Designing an antibody Fv against a NIPSNAP domain

The target, a NIPSNAP domain-containing protein from Actinomycetota, presented a mostly helical surface on which glutamates and arginines lay among nonpolar side chains. The chemical problem was to cover the nonpolar patches without stranding charged groups that would otherwise be solvated by water. All structures and binding outcomes here were computed, and none came from experiment.

Target sequence: MGITAVTTWECTPASLPVLVEGSREAAPLHESMGAKNARLLRDSHGSNTVAHYALDFDSHEAYGAFIDAMRAHEWWSQLEAAVAEAHPNVLLKGTTVYYDVLSG

Starting Fv: VH: EVHLVESGGGLVQPGRSLRLSCAASGFSFSLYRMHWVRQAPGKGLEWVSDISMFGGLKGYADSVKGRFTVSRDNAKNSLYLQMNSLRGEDTAIYYCAKLAVDEDDLYYYGMDVWGQGTTVTVSS VL: DIQMTQSPILLSASVGDRVTITCRASQSIGNYLNWYQQRTNGSPRLLIYAASNLHSGVPSRFSGSGSGTDFTLTINSLQPDDEADYYCQQDDDGYGLTFGAGTRLEIK

A model of the two together, with the target as the first chain:
Amino acid sequence: MGITAVTTWECTPASLPVLVEGSREAAPLHESMGAKNARLLRDSHGSNTVAHYALDFDSHEAYGAFIDAMRAHEWWSQLEAAVAEAHPNVLLKGTTVYYDVLSG
Amino acid sequence: EVHLVESGGGLVQPGRSLRLSCAASGFSFSLYRMHWVRQAPGKGLEWVSDISMFGGLKGYADSVKGRFTVSRDNAKNSLYLQMNSLRGEDTAIYYCAKLAVDEDDLYYYGMDVWGQGTTVTVSS
Amino acid sequence: DIQMTQSPILLSASVGDRVTITCRASQSIGNYLNWYQQRTNGSPRLLIYAASNLHSGVPSRFSGSGSGTDFTLTINSLQPDDEADYYCQQDDDGYGLTFGAGTRLEIK
Repeated sequence: MGITAVTTWECTPASLPVLVEGSREAAPLHESMGAKNARLLRDSHGSNTVAHYALDFDSHEAYGAFIDAMRAHEWWSQLEAAVAEAHPNVLLKGTTVYYDVLSG
Repeated sequence: EVHLVESGGGLVQPGRSLRLSCAASGFSFSLYRMHWVRQAPGKGLEWVSDISMFGGLKGYADSVKGRFTVSRDNAKNSLYLQMNSLRGEDTAIYYCAKLAVDEDDLYYYGMDVWGQGTTVTVSS
Repeated sequence: DIQMTQSPILLSASVGDRVTITCRASQSIGNYLNWYQQRTNGSPRLLIYAASNLHSGVPSRFSGSGSGTDFTLTINSLQPDDEADYYCQQDDDGYGLTFGAGTRLEIK
């Protein structure tokens, strides 16, 4: 039932703090669109150039509604422009959607 | 070279409006939170407002809430402060400043680049 | 709101002296405390961030210490160019940023 969408970012060490700032701005917007528990995760034992932005949803239906709302919002075009400006120092690598099999 | 240049200051009567601009160059303006800080004649620094990289999060000091509006135009590398219902106590030098980010700590750690300021005088 | 109490208001010292300036927050701010220098007719300049980290290009005679509510800026071997106003500033997330009232450092 519950799912987690994880977006993976790759960035230079100098640009990682900018990703943190962007995620702090995005989190309340995404939560207003039905996402829950927004978090930006950094690998504690691996590469310091990778971060994961995670959002929880109650269902795939909630995730679909979130995607539609997000892509219609001006924030999406602002994000695309910022990523293009930061290239190649901040790279959006992709999003993977997971079941949370322990919590249902 | 990193520069911030404020403009739009001047002499204005109480109750009137004024719009300040800050032109940024030498860095990727759209990737940084920006601030307005003011300093009344002979007084200390007072934070006025900040704005996130996309303009979705804005903060204001209690003394200016409801009267001042911060905005930015990332395509023009410009930061703005719309100041309405001006009062004598708004008389100050207004600085724009860029947020510093420490790559090791992943925190905001102050304002590392400041403009030279623009003077606003509110007087009858 | 968090109040920042800075002392002393005015400090007079000689070249070569070691001086300290203190800043107290009305509630704990961890290490989210910055120090700025402002020379006469100049713009503020960041000196110390996160209580104790020296900003790039700042001479090593400047240092910061403290955490929680009590913070100290220290200048070792005072130089003529250190004559300025000094401000502490908290940068807590989600709240407005607050400056101390400032300390004027005069060189005899």

Residues are numbered sequentially along each chain, not by an antibody convention. Binder residues are marked VH or VL, and each mutant was compared with the parent sequence, the best design up to that point.

1. When VH M53L was introduced, binding was predicted to weaken. In CDR-H2, methionine had packed against target E21 and made a backbone hydrogen bond to target E25. The mutant could not be placed reliably, so the cause remained unclear, and methionine stayed.

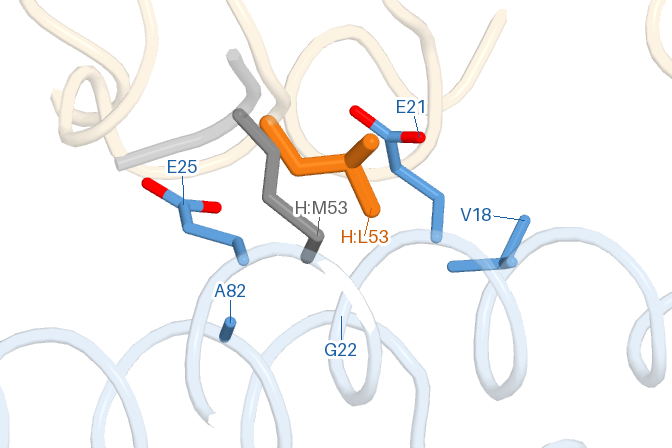
VH M53L near target E21, G22 and E25, with the old side chain gray, the new one orange and target residues blue. Here and below, any dashes link polar atoms that lie close in one sampled model; the text goes by what most predictions agree on, which may be fewer bonds.

2. When the binder took on VH L57N, its predicted engagement was impaired. This CDR-H2 leucine had rested against target E25. Polar asparagine may have suited that packing less well, but the mutant's pose was too uncertain to tell. Leucine was kept.

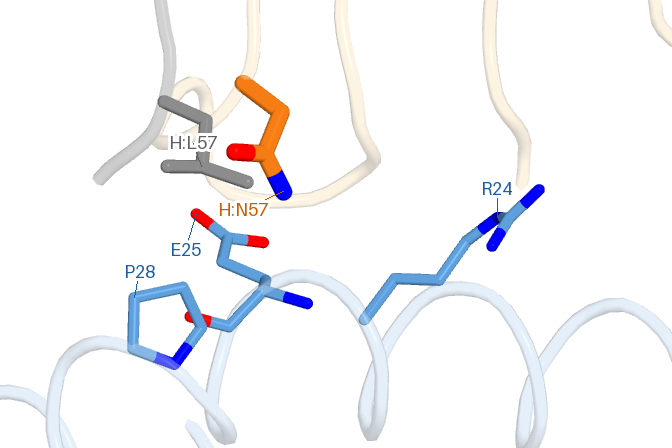
VH L57N with target R24, E25 and P28.

3. For predicted binding, VH G56L + V101L was highly beneficial. In CDR-H2, leucine 56 kept glycine's backbone hydrogen bond to target E25 and added packing against target E25, L29 and W75. In CDR-H3, leucine 101 touched target P17, as valine had. VH F54 lost a hydrogen bond to target Q78, and VH L106 lost contact with target R42. Burying more nonpolar surface at position 56 was a plausible explanation, but neither replacement was tested alone. Both entered the parent sequence.

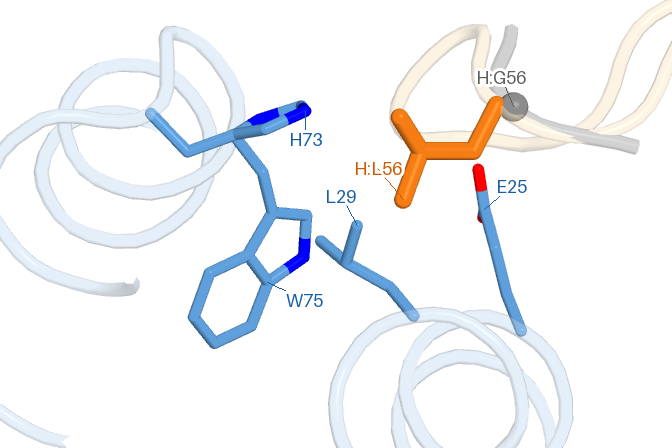
VH G56L with target E25, L29, H73 and W75.

4. With VH S28D introduced, binding was expected to weaken. The CDR-H1 serine had touched and hydrogen-bonded to target E85. Aspartate instead put a negative charge beside that glutamate, probably causing repulsion, and VH L31 lost its contact with target A82. Serine stayed.

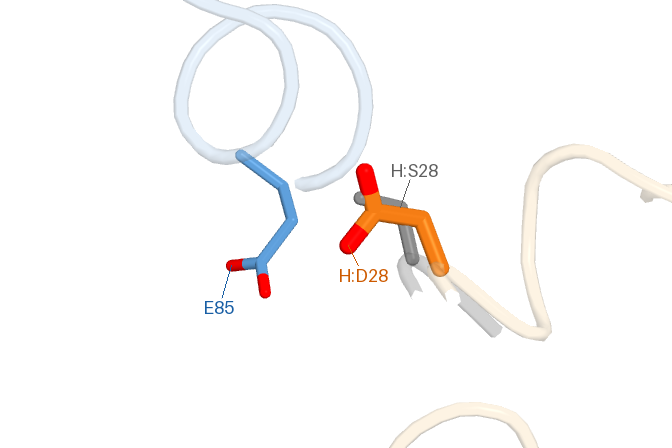
VH S28D with target E85.

5. Once the binder took on VH S30R, its modelled engagement was enhanced. This CDR-H1 serine had only grazed target A82 and E85. Arginine packed along target A81, A82 and E85 and formed a salt bridge with E85. Its long aliphatic stem and positive tip appeared to suit a patch of alanines beside an acid. The replacement was carried forward.

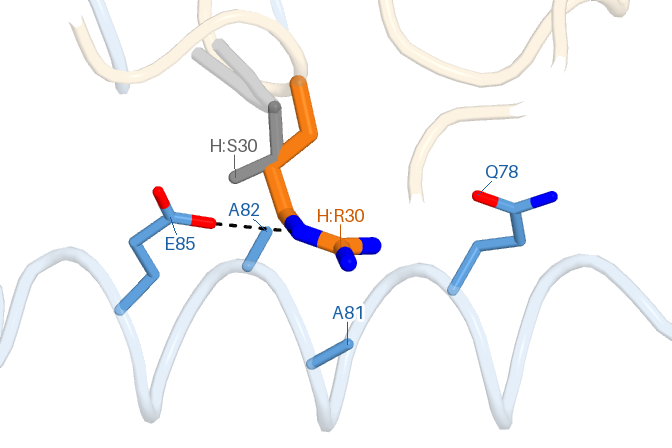
VH S30R with target Q78, A81, A82 and E85.

6. For predicted binding, VH M53L + VL G94S was inconsequential. Leucine kept methionine's packing on target E21 and backbone bond to target E25, but lost the contact with target G22 seen in this parent sequence. VH Y108 gained contact with target V18. Neither residue at VL 94, in CDR-L3, touched the target consistently. The pair was not retained.

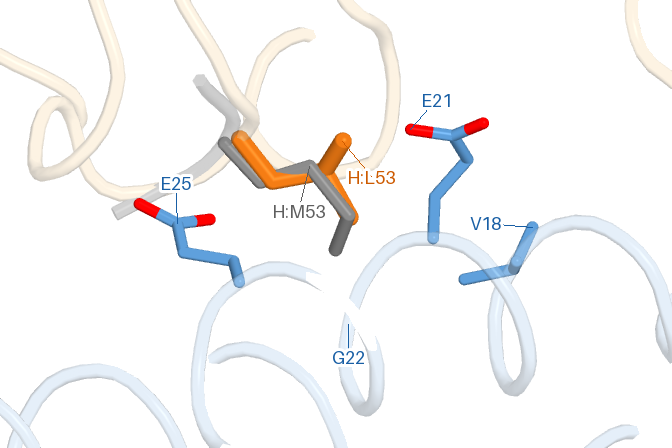
VH M53L with target V18, E21, G22 and E25.

7. When VH M53L was introduced alone into the current parent sequence, binding was predicted to stay about the same. Leucine again held target E21 and E25 but not G22, and VH S28 lost its hydrogen bond to target E85. The contrast with the first mutant suggested that tolerance of leucine depended on the rest of the binder. Methionine remained.

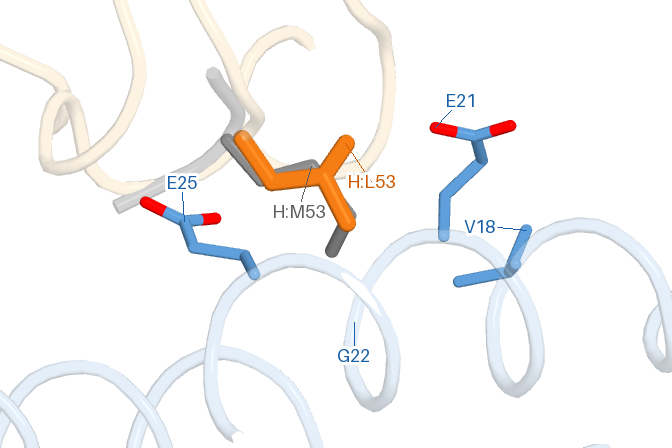
VH M53L with target V18, E21, G22 and E25.

8. When the binder took on VH R33Y, its computed engagement was impaired. The CDR-H1 arginine had only brushed target E21 in the parent sequence, whereas tyrosine packed against it and hydrogen-bonded to it. Those gains may have been outweighed by removing a positive charge near the glutamate, or by VH L31 losing contact with target V18. Arginine was kept.

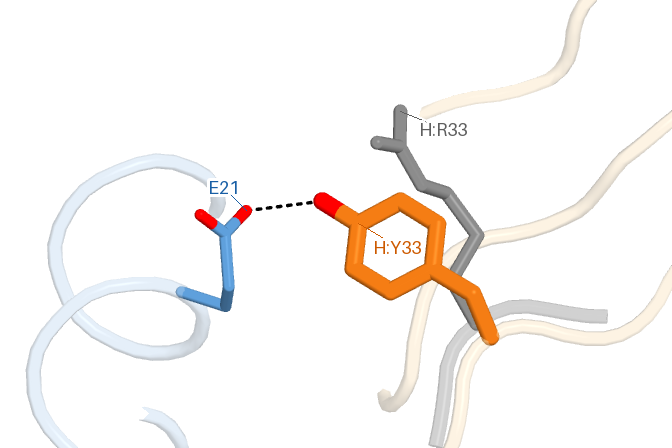
VH R33Y with target E21.

9. For predicted binding, VH F54L + G55A was very harmful. Both CDR-H2 positions kept their backbone bonds to target E25. Phenylalanine had packed against target E25, W75, Q78, L79 and A82, but leucine no longer reached W75 or A82. Framework residue VH N74 also lost its hydrogen bond to target Q78. The smaller side chain may have underfilled the site, or alanine may have strained the loop; this mutant could not separate the two. Both replacements were dropped.

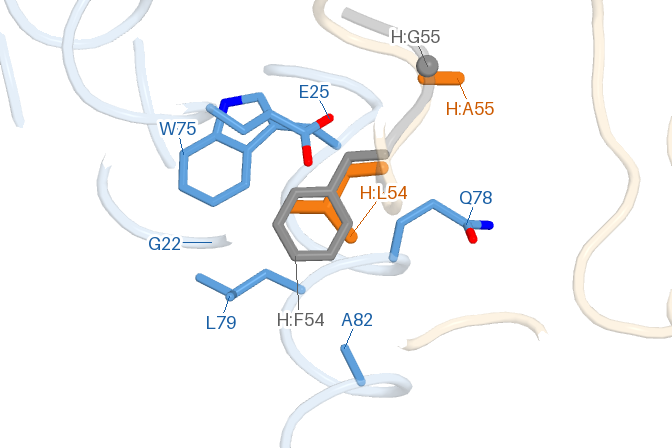
VH F54L + G55A with target G22, E25, W75, Q78, L79 and A82.

10. With VH L99Q introduced, binding was expected to change little. Neither side chain at this CDR-H3 position made lasting target contact, which probably explained the tolerance, although VH L106 lost contact with target L16. The parent sequence stood.

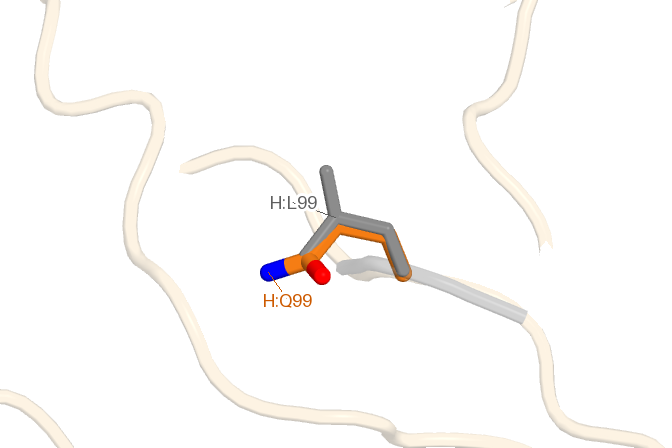
VH L99Q, with no target residue near enough to draw.

11. After the binder took on VH E103I, its predicted engagement was preserved. The CDR-H3 glutamate had packed against target A14, and isoleucine touched both target P13 and A14. The extra nonpolar contact brought no evident advantage, so glutamate stayed.

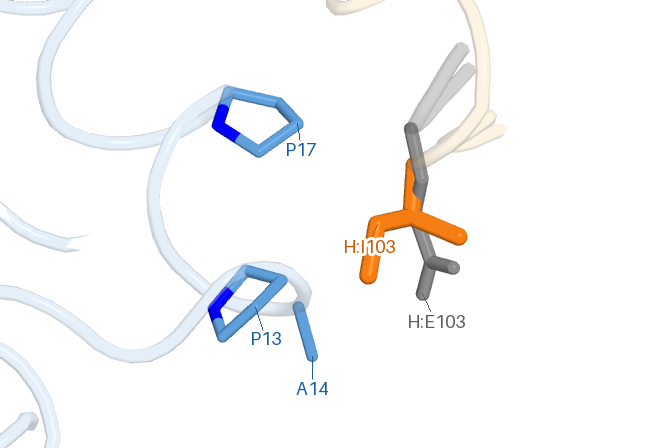
VH E103I with target P13, A14 and P17.

12. For modelled binding, VL D91T was beneficial. Neither residue at this CDR-L3 position contacted the target steadily, so contacts did not explain the gain. Removing a negative charge may have helped against a glutamate-rich surface, or altered how the loops settled. Threonine joined the parent sequence.

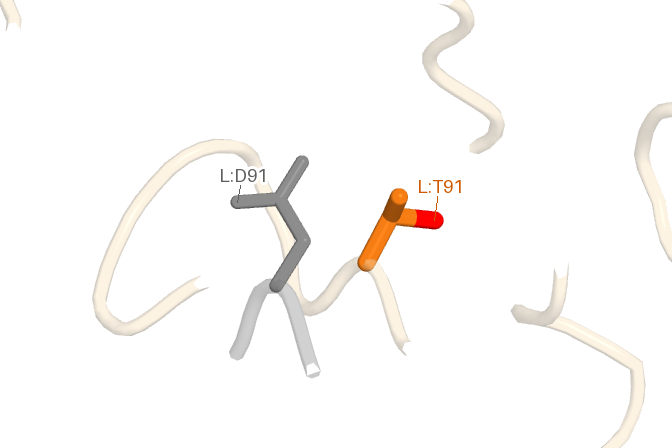
VL D91T, with no target residue near enough to draw.

13. When VH G110Y was introduced, binding was predicted to improve. Like glycine, tyrosine made no persistent target contact, but its CDR-H3 neighbours changed: VH L101 gained packing on target V20 and VH Y109 on target E21, while VH L106 lost target P17. The ring may therefore have acted indirectly, by shaping the loop. It was carried forward.

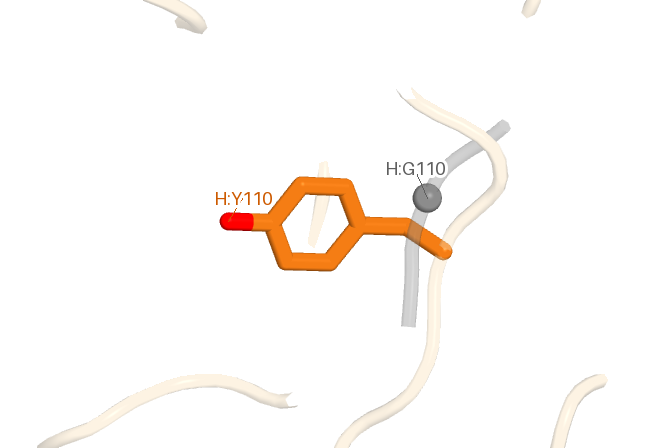
VH G110Y, with no target residue near enough to draw.

14. With the binder carrying VH S52Q, its expected engagement was preserved. In CDR-H2, glutamine kept serine's packing on target E25 but not its hydrogen bond. VH L57 gained a backbone bond to target E25, VH F54 reached target G22, and VH L31 reached target E85. Meanwhile, VH R30 lost its salt bridge and its contact with target A82, and VH F54 lost its bond to target Q78. Gains and losses apparently cancelled, and serine stayed.

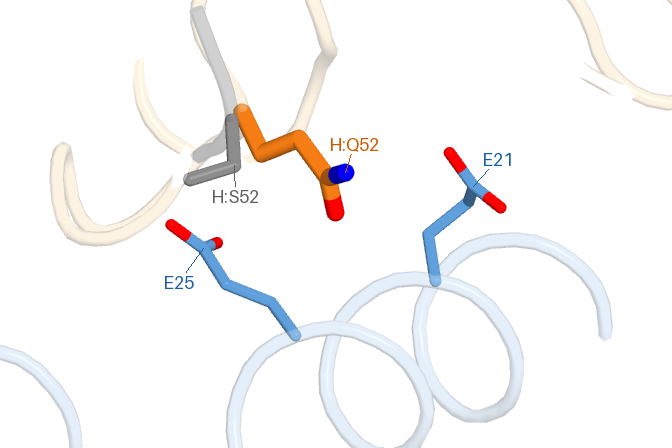
VH S52Q with target E21 and E25.

15. For predicted binding, VH S28N + L106Y was harmful. Asparagine gave up serine's hydrogen bond to target E85 and scarcely touched it. In CDR-H3, tyrosine kept leucine's contacts with target L16, V20, R24 and R42, adding packing on P17 and a hydrogen bond to R42. However, VH L31 lost target A86, and VH E103 traded its bond to target A14 and contact with P17 for packing on A14. Neither replacement could be blamed alone, and neither was kept.

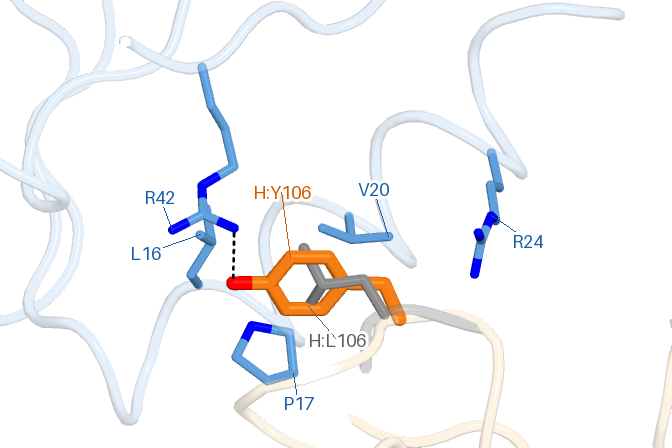
VH L106Y with target L16, P17, V20, R24 and R42.

The best design overall carried VH S30R + G56L + V101L + G110Y and VL D91T. It was predicted to bind far better than the starting Fv, with a confidently modelled interface.

Final Fv: VH: EVHLVESGGGLVQPGRSLRLSCAASGFSFRLYRMHWVRQAPGKGLEWVSDISMFGLLKGYADSVKGRFTVSRDNAKNSLYLQMNSLRGEDTAIYYCAKLALDEDDLYYYYMDVWGQGTTVTVSS VL: DIQMTQSPILLSASVGDRVTITCRASQSIGNYLNWYQQRTNGSPRLLIYAASNLHSGVPSRFSGSGSGTDFTLTINSLQPDDEADYYCQQTDDGYGLTFGAGTRLEIK

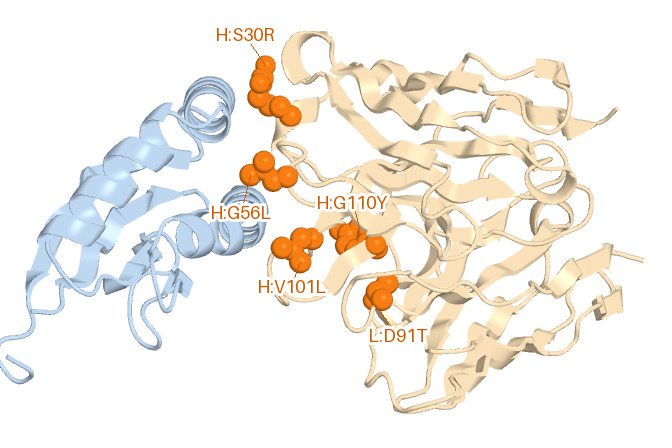
The final complex, with the target pale blue, the binder pale orange and side chains that differ from the start as orange spheres.

Overall, the predictions favored an interface carried by VH. In CDR-H2, they favored backbone hydrogen bonds from VH 53–56 to target E25, with aromatic F54 against target W75, L79 and A82, and leucines at VH 56 and 57. In CDR-H1, they favored a small hydroxyl at VH 28 and arginine at VH 30 for target E85, and arginine at VH 33 for target E21, with VH L31 covering target V18, A82 and A86. In CDR-H3, the favored design laid leucines at VH 101 and 106 over target L16, P17 and V20. Away from direct contact, tyrosine at VH 110 and neutral threonine at VL 91 were preferred.

The predictions argued against an acid facing target E85, asparagine at VH 57, tyrosine at VH 33, and shrinking VH 54 while enlarging VH 55. They also cautioned against judging a replacement by its own new contacts, because those sometimes came with losses elsewhere.